The target is a bacterial ammonia-forming cytochrome nitrite reductase, possibly just one domain of the enzyme. Its binding site is largely helical, with exposed hydrophobic side chains bordered by charged and polar ones. The binder is a 92-residue miniprotein. All structures and binding effects described here are computed, and only experiment could confirm them.

Target sequence: MAGGRTEGSRGGHPAPDLELRNRALDELVALIHDLAASRTGGRSDEALAGARALQRKAQFMVDFVEAENSMGFHAPQEAARILGEAIDYARQGQLALRGELSPRP

Starting binder sequence: GLEEIDKFDLDNLDDEDIDEILEILEEYAEETDDKKELIKYHVKQFKKGDKEPVSDEELIERIKSPKNGGSVFGSPNLTIKEAVEMFKKFFG

A model of the two together, with the target as the first chain:
């Protein structure tokens, strides 16, 4: 029933950067889904530009953490901070598509 | 260093400017001992993303397909301006 990522006990420590990574990917997928639906629904590229920029930022941040991990750079506090920012950017993008005016630098 | 990019107007780049920026990033990688391979990876992805846009459907499939362990890797669709901004944020 559990997916292939289901982890058995491993000394009882949580894996917070794995949880954050999965949350960031879920938020990113949700944002990309919303962008695709909005474009299919007739919104112009210009109307979507802000949410697109947020999607690309979140995507880069997840990729940055994945690349560090694959190359052996283990900085879990930095990874958690970056993934938290990715989640925030992805959520801002979703809010922007719902017509809320909440610009963020 | 990365400040060599400050001479460019990132909102108004031609192909020669983009090539020069990518060369500056590659040279920065050679000057950075502890993260050289990571920086080279990202520069390679910026070059690839500049030429091969990726659809929303393909992005979602890559994220949801565990067999592509690195399918999220890379920064498809990223502009050079965005790439420079992210580079300075994380490596500057």
């Amino acid at each position: 029933m559990a997916g292939g990522r289901t982890e058995g006990s491993r000394g009882g420590h949580p894996a917070p950067d794995l949880e954050l990574r999965n949350r960031a990917l879920d938020e990113l997928v949700a944002l990309i889904h919303d962008l695709a639906a909005s474009r299919t629904g007739g919104r112009s590229d210009e109307a979507l530009a802000g949410a697109r920029a947020l999607q690309r930022k979140a995507q880069f941040m997840v990729d940055f953490v994945e690349a560090e991990n694959s190359m052996g750079f283990h900085a879990p506090q930095e990874a958690a901070r970056i993934l938290g920012e990715a989640i925030d950017y992805a959520r801002q993008g979703q809010l922007a598509l719902r017509g809320e005016l909440s610009p963020r630098p | 260093g990365l400040e060599e990019i400050d001479k460019f107007d990132l909102d108004n780049l031609d192909d020669e400017d983009i090539d020069e920026i990518l060369e500056i990033l590659e040279e920065y990688a050679e000057e950075t001992d502890d993260k050289k391979e990571l920086i080279k990876y990202h520069v390679k992805q910026f070059k690839k993303g500049d030429k091969e846009p990726v659809s929303d459907e393909e992005l979602i499939e890559r994220i949801k397909s565990p067999k592509n362990g690195g399918s999220v890797f890379g920064s498809p669709n990223l502009t050079i301006k965005e790439a420079v901004e992210m580079f300075k944020k994380f490596f500057g």

In the starting model, the binder's helices 3 and 5 surround target Phe60 and Phe64, while helix 4 lies against target Val29, Ile32 and their neighbors. The loop between helices 4 and 5 offers backbone hydrogen bonds to target Gln59 and Asp63. Each variant is compared with the reference, the best design up to that point, which is initially the starting binder. All changes are made in the binder.

F90W enlarges a helix 5 residue that rests against target Phe60, Met61, Phe64 and Ile82. For this variant, the predicted affinity declines. The tryptophan keeps Phe64 and Ile82 but loses Phe60 and Met61, and although binder Phe87 now reaches Phe60, binder Tyr41 loses its hydrogen bond to target Asp63. The larger indole ring probably fits this hydrophobic patch less well.

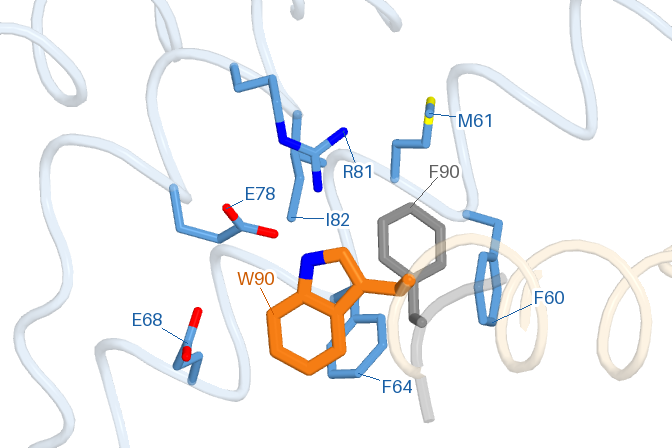
F90W near target Phe60, Met61, Phe64 and Ile82, with the old side chain gray, the new one orange and target residues blue. Throughout, dashed lines are the polar contacts of just the one model drawn; a bond that most other predictions lack is treated as absent in the text.

In L38K/I60Y/K64Y, Leu38 of helix 3 starts out against target Ala67, Glu68 and Met71. In helix 4, Ile60 touches target Ile32 and His33, and Lys64 grazes target Val29. The complex is predicted to bind less tightly than the reference. Lys38 forms a salt bridge with Glu68 and meets target Phe73 but gives up Ala67 and Met71, while both tyrosines reach Val29. The new ion pair may not repay the lost nonpolar contact, though the changes cannot be judged separately.

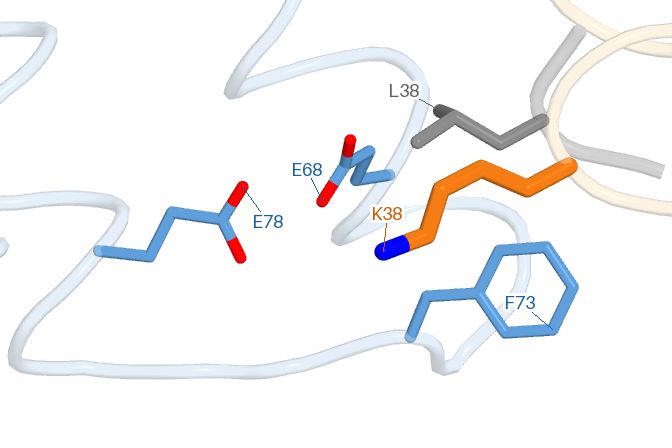
L38K near target Glu68, Phe73 and Glu78, with the old binder laid onto the new pose.

F8Y/I39K/S71L alters Phe8 and Ser71, both in loops, and Ile39 in helix 3, none of which has lasting contact with the target. Given these changes, the model expects improved binding. Leu71 now rests on target Ala67, while Tyr8 and Lys39 stay out of the interface and binder Pro76 loses its backbone hydrogen bond to target Gln59. The added hydrophobic contact is a plausible cause, but effects of the other changes on the binder's fold cannot be excluded. This variant becomes the reference, and all three changes are carried forward.

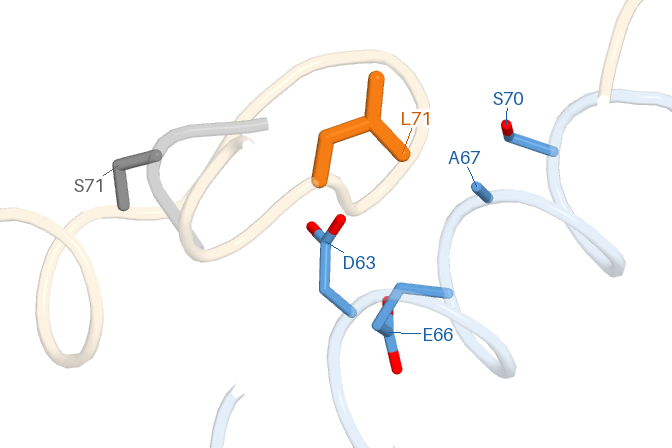
S71L near target Asp63, Glu66, Ala67 and Ser70, with the old binder laid onto the new pose.

E82A shortens a helix 5 glutamate that lies along target Arg56 and forms a salt bridge with it. The prediction is that this greatly reduces binding. Alanine still touches Arg56 but cannot pair with its charge, and a new backbone hydrogen bond from binder Asn77 to the arginine does not compensate. Since the change is made alone, it is good evidence that the salt bridge matters.

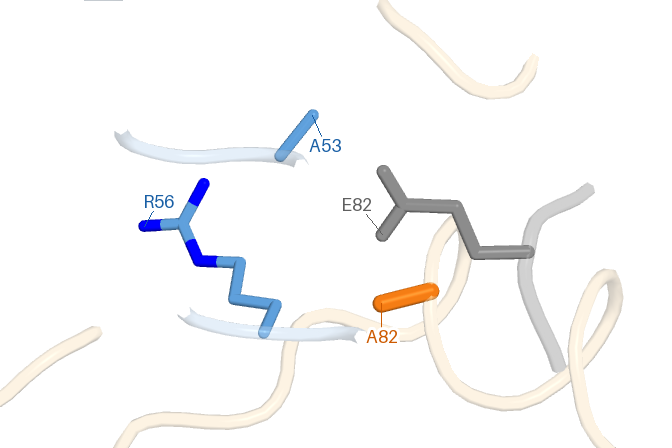
E82A beside target Ala53 and Arg56.

I63P/V72I/F90I combines changes in three regions. Ile63 of helix 4 contacts target Leu25, Leu28 and Val29, the loop residue Val72 brushes target Leu25, Val62 and Asp63, and Phe90 occupies its hydrophobic patch. The computed affinity falls. Pro63 retains only Leu25 and Ile72 makes no persistent contact, whereas Ile90 reaches the same partners as the phenylalanine did. Proline, lacking a backbone NH, may distort helix 4, but its share of the loss is unknown.

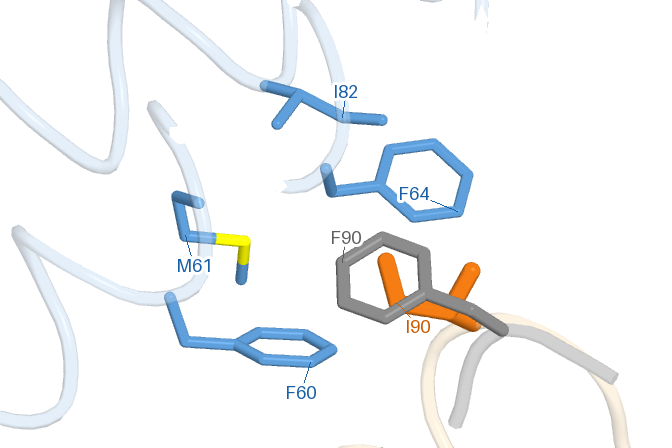
F90I among target Phe60, Met61, Phe64 and Ile82.

G70D/L71S/F90I pairs the same change at Phe90 with two in the loop, where Gly70 skims target Glu66 and Leu71 touches target Ala67. The modelled complex binds less tightly than the reference. Asp70 finds no stable partner, Ser71 only grazes target Asp63, and Ile90 loses target Ile82. Reduced hydrophobic contact could explain the result, as could placing a carboxylate near Glu66.

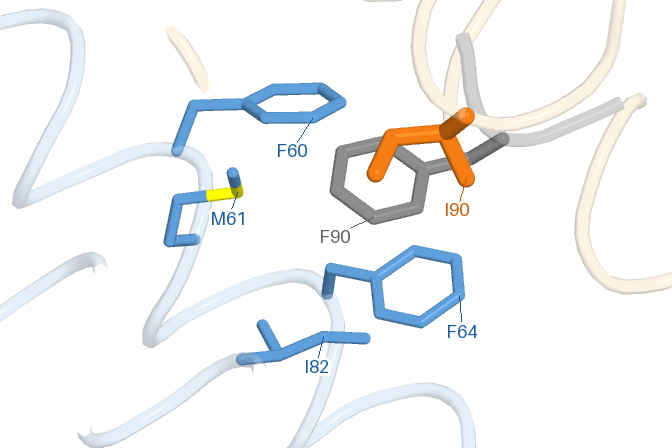
F90I in this combination, with target Phe60, Met61, Phe64 and Ile82.

S55T adds a methyl group to a loop serine just ahead of helix 4 that has no regular contact with the target. The model expects binding to be essentially unaltered. Threonine also stays clear of the target, so this conservative change has little to act on. The reference keeps Ser55.

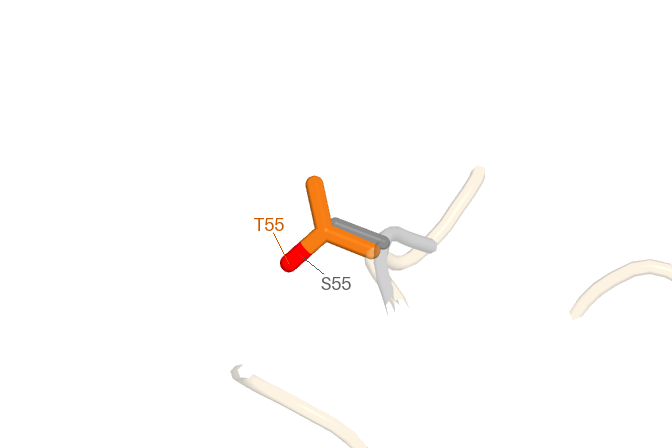
S55T, with no target residue close enough to be drawn.

F90I is next made alone, replacing the ring that touches target Phe60, Met61, Phe64 and Ile82. It is predicted to reduce binding. Isoleucine holds on to all but Ile82, while binder Lys89 gains contact with Met61 and a salt bridge to target Glu85. This change may therefore account for some of the decline in both combinations containing it. With tryptophan also disfavored, the patch seems to select for the size and flat shape of phenylalanine.

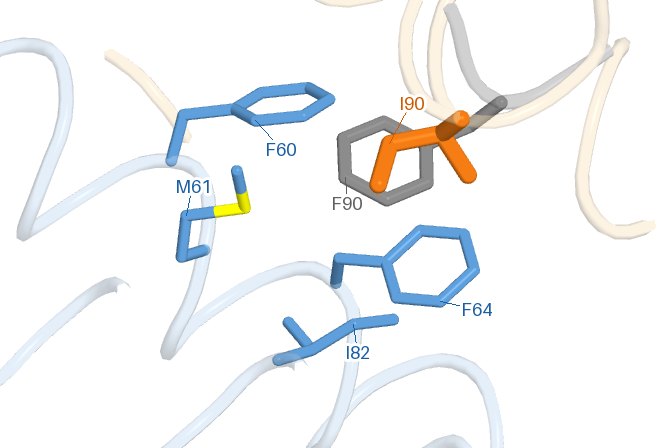
F90I alone, facing target Phe60, Met61, Phe64 and Ile82.

L59N puts a polar amide in place of a helix 4 leucine that leans on target Ile32. For this variant, the predicted affinity improves. Asn59 gives up Ile32 and hydrogen bonds to target Gln59. The loop also gains contacts, with binder Leu71 meeting target Ser70 and binder Val72 meeting target Glu66 and Ala67. An amide probably suits this position because it can pair with the nearby glutamine, and it may help the loop settle. L59N is carried forward into the new reference.

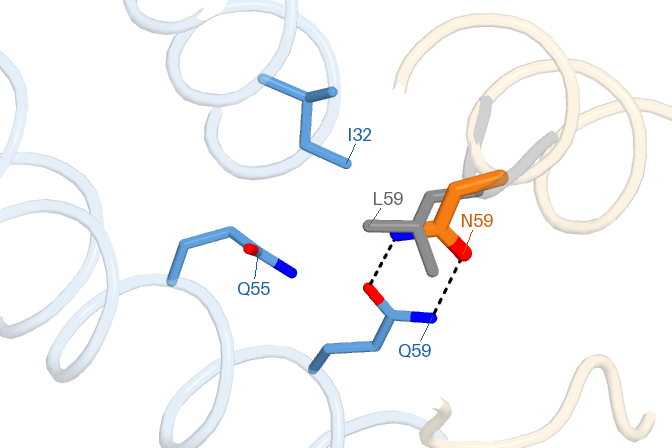
L59N near target Ile32, Gln55 and Gln59.

In I60Q/L71D/G74H, Ile60 begins against target Ile32 and His33, and Leu71 now lies along target Glu66, Asn69 and Ser70. The backbone of Gly74 hydrogen bonds to target Gln59 and Asp63. The complex is expected to bind far less tightly than the reference. No reliable binding geometry emerges, so new contacts cannot be assigned. Lost hydrophobic surface, repulsion between Asp71 and Glu66, and crowding where glycine stood are all possible causes.

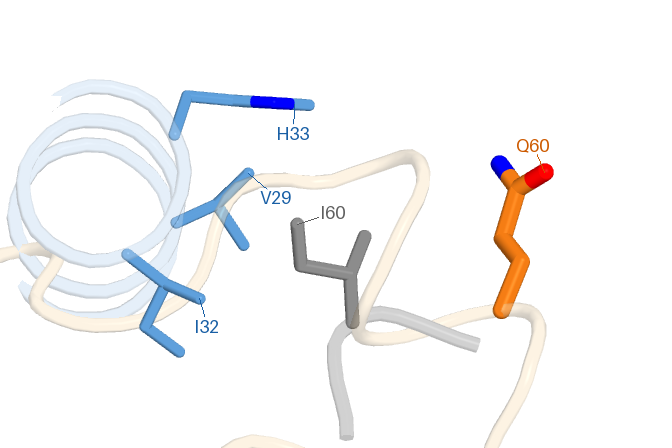
I60Q near target Val29, Ile32 and His33, with the variant laid onto the earlier design's pose.

F46L/F73Y/S75N changes Phe46 of helix 3 and Ser75 of the loop, both of which touch target Phe60. It also changes binder Phe73, which nestles among target Leu25, Gln59, Val62 and Asp63, its backbone hydrogen bonded to the aspartate. Given these changes, the model expects diminished binding. Asn75 gains a hydrogen bond to the backbone of target Arg56, but Leu46 leaves the interface and Tyr73 only skims Asp63. The shorter leucine may fail to reach Phe60, and the tyrosine hydroxyl may fit poorly where the phenyl ring sat.

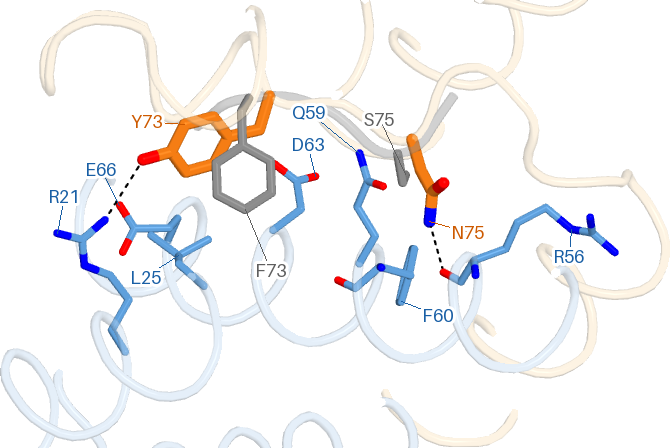
F73Y and S75N near target Leu25, Arg56, Gln59, Phe60 and Asp63.

L38I/L78F/K89P involves Leu38, here in contact with target Phe64, Ala67, Glu68 and Met71, and the loop residue Leu78, which rests on target Arg56. Lys89 of helix 5 has only glancing contact with target Glu85. The prediction is a large reduction in binding. Ile38 trades Ala67 for target Phe73, Phe78 adds target Phe60, and Pro89 has no partner. Binder Tyr41 loses its hydrogen bond to target Asp63, and binder Phe46 loses Phe60. These exchanges hardly explain so large a drop, and the proline may be disturbing helix 5 just before Phe90.

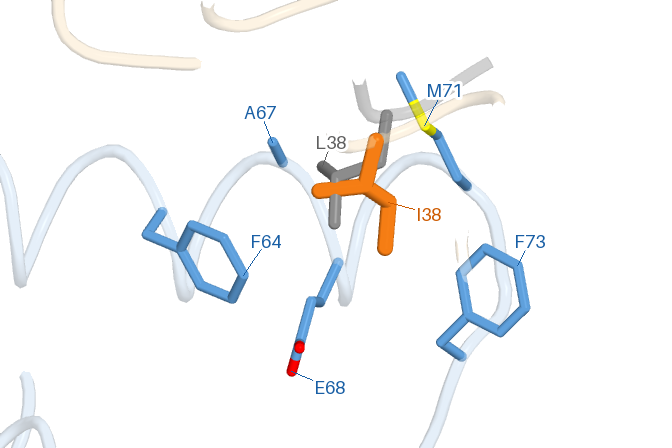
L38I among target Phe64, Ala67, Glu68, Met71 and Phe73.

M86Q replaces a helix 5 methionine that spans target Lys57, Phe60 and Met61. The computed affinity holds about steady. Glutamine keeps only Phe60, and binder Lys35 loses a salt bridge to target Glu78. These contacts apparently contribute little, or a polar side chain of similar length makes up for them in some other way. Met86 stays in the reference.

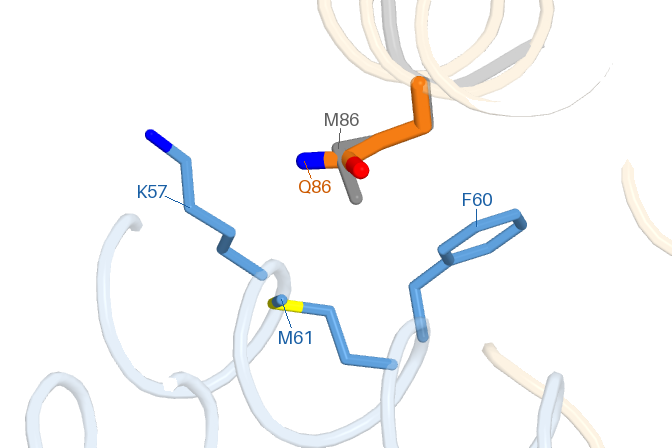
M86Q beside target Lys57, Phe60 and Met61.

In D56F/M86E/F91L, Asp56 of helix 4 initially touches target Ile32 and Ala36 and forms a salt bridge with target Arg52. Met86 has the partners just described, and Phe91 of helix 5 contacts target Phe64. The complex is predicted to bind much less tightly than the reference, and the model cannot place the binder with confidence. Phenylalanine cannot pair with Arg52, glutamate brings charge close to hydrophobic residues, and leucine removes an aromatic ring. Any of these could contribute.

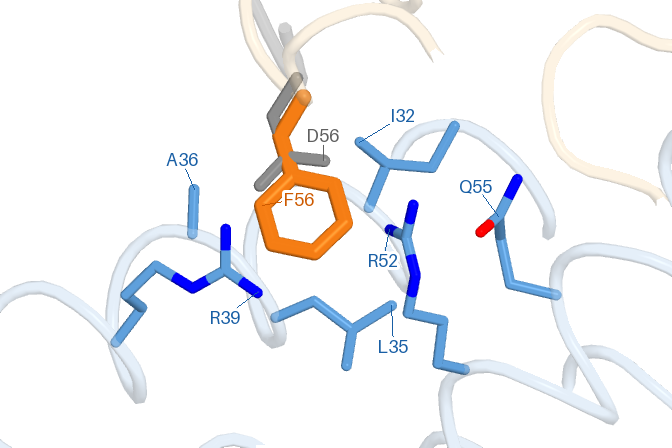
D56F near target Ile32, Ala36, Arg39 and Arg52.

L38G/E82R/K89R removes the leucine side chain lying across target Phe64, Ala67, Glu68 and Met71. It also puts arginine in place of Glu82, the partner of target Arg56, and of Lys89, which brushes target Glu85. The model expects greatly diminished binding and again finds no dependable arrangement of the complex. Given the result for E82A, reversing the charge opposite Arg56 is a likely contributor. Glycine may also loosen helix 3.

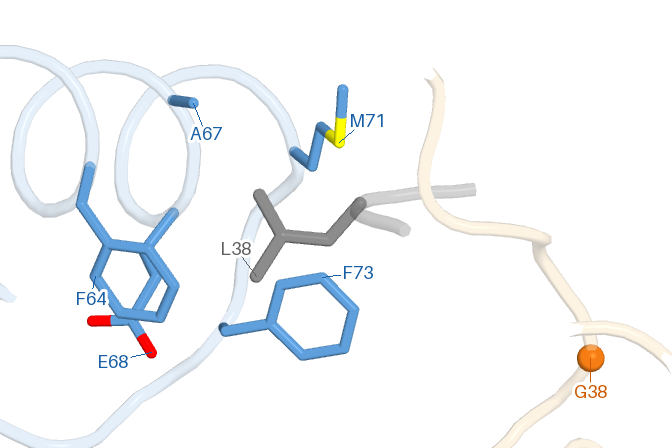
L38G near target Phe64, Ala67, Glu68 and Met71, with the variant laid onto the earlier design's pose.

L38R/H42A/F73V changes the same leucine, along with His42 of helix 3, which contacts target Phe60 and Phe64, and binder Phe73, seated by target Leu25 and Val62. It is predicted to reduce binding sharply. Arg38 forms a salt bridge with target Glu68 but loses Ala67 and Met71, and binder Lys35 loses its own bridges to target Glu68 and Glu78. Ala42 scarcely reaches Phe60, and Val73 loses Leu25, Val62 and the backbone bond to target Asp63. Packing thins at each changed position, which probably outweighs the new polar contacts.

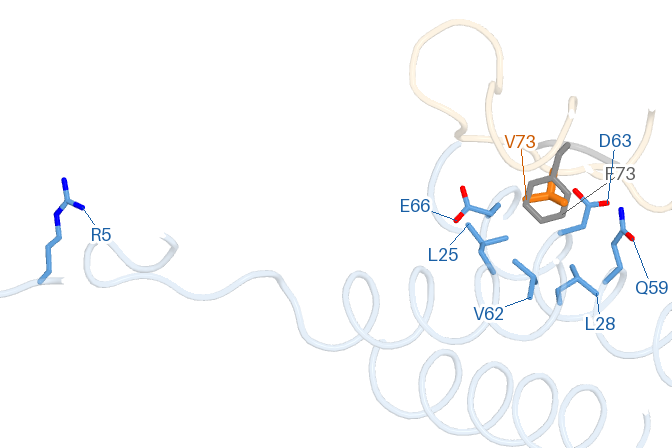
F73V near target Leu25, Gln59, Val62 and Asp63.

D56S/L71E/F73E replaces Asp56, the partner of target Arg52, and two loop residues, Leu71 beside target Glu66 and Phe73 beside target Val62 and Asp63. The predicted affinity declines. None of the new residues keeps a lasting contact, and binder Gly74 loses its backbone hydrogen bonds to target Gln59 and Asp63. The glutamates may be repelled by Asp63 and Glu66, lifting the loop away, although the lost Arg52 bridge could also matter.

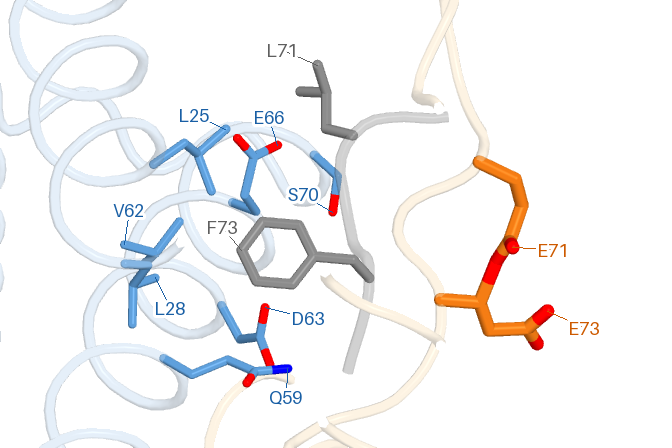
F73E and L71E near target Leu25, Val62, Asp63, Glu66 and Ser70.

H42Y places a larger ring where histidine touches target Phe60 and Phe64. The modelled complex binds about as tightly as the reference. Tyr42 keeps both contacts, adds target Ala67, and hydrogen bonds to target Asp63 and to the backbone of Asp63 and Phe64. However, binder Tyr41 loses its own bond to Asp63, so the gain may largely be an exchange of partners. The reference retains His42.

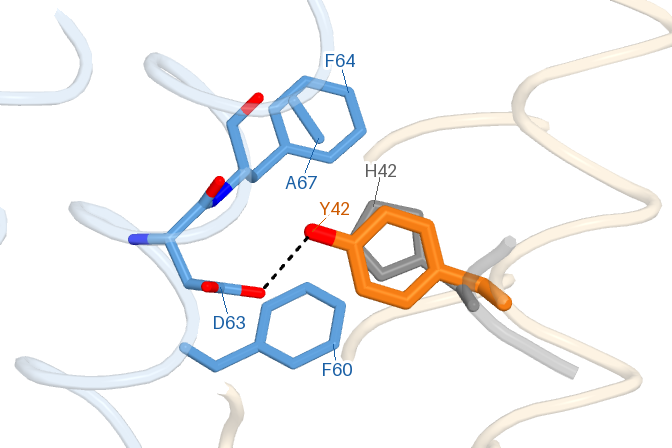
H42Y among target Phe60, Asp63, Phe64 and Ala67.

L78R introduces a positive charge at the loop leucine that rests on target Arg56. Given this change, the model expects severely diminished binding. Arg78 makes only marginal contact with Arg56. Further back in the loop, binder Val72 loses target Ala67 and binder Phe73 loses its backbone bond to target Asp63. Repulsion between the arginines probably displaces the loop, in keeping with the preference for a negative charge at binder position 82.

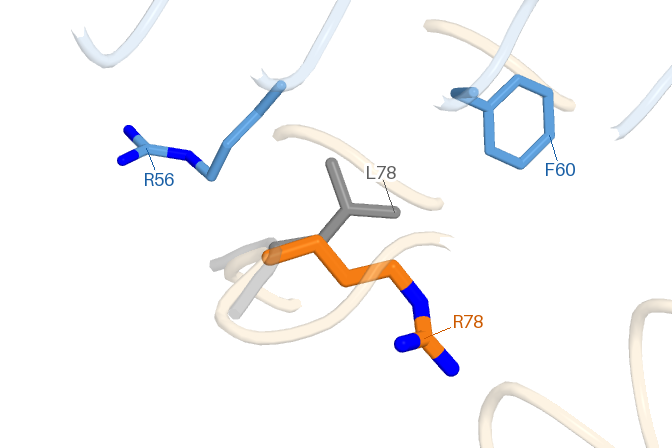
L78R beside target Arg56 and Phe60.

The best design overall is F8Y/I39K/L59N/S71L. It is predicted to bind far better than the starting binder, and its interface is modelled with confidence.

Final binder sequence: GLEEIDKYDLDNLDDEDIDEILEILEEYAEETDDKKELKKYHVKQFKKGDKEPVSDEENIERIKSPKNGGLVFGSPNLTIKEAVEMFKKFFG

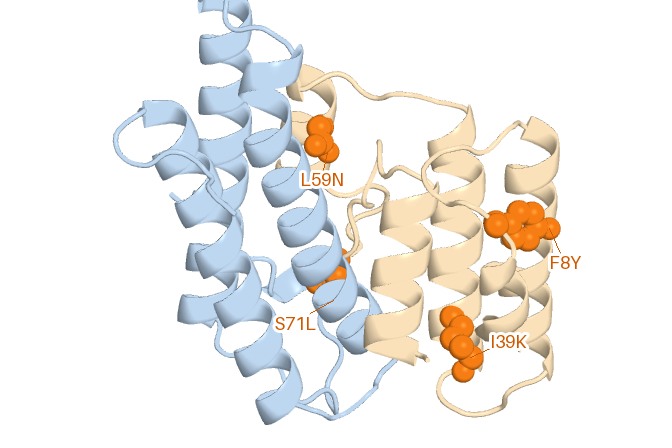
The final complex, with the target pale blue, the binder pale orange and side chains that differ from the start as orange spheres.

The predictions favor a binder that covers the hydrophobic patch around target Phe60 and Phe64 while satisfying the polar residues beside it. Single changes give the clearest guidance. Binder position 90 prefers phenylalanine to tryptophan or isoleucine, and position 59 prefers asparagine, which can hydrogen bond to target Gln59, to leucine. Target Arg56 is best met by glutamate at binder position 82 and a nonpolar side chain such as leucine at 78. There is latitude at binder positions 42, 55 and 86, which accept tyrosine, threonine and glutamine, respectively.

Less certainly, because the evidence comes from combined changes, the predictions favor keeping binder Leu38, Phe46, Ile60, Ile63 and Phe91 for nonpolar contact, and Asp56 opposite target Arg52. In the loop they favor Leu71, Phe73 and Gly74, with the backbone hydrogen bonded to target Gln59 and Asp63. They argue against positive charge near target Arg56 and, more tentatively, against acidic residues facing target Asp63 and Glu66, proline or glycine in the contacting helices, and salt bridges gained at the expense of hydrophobic packing.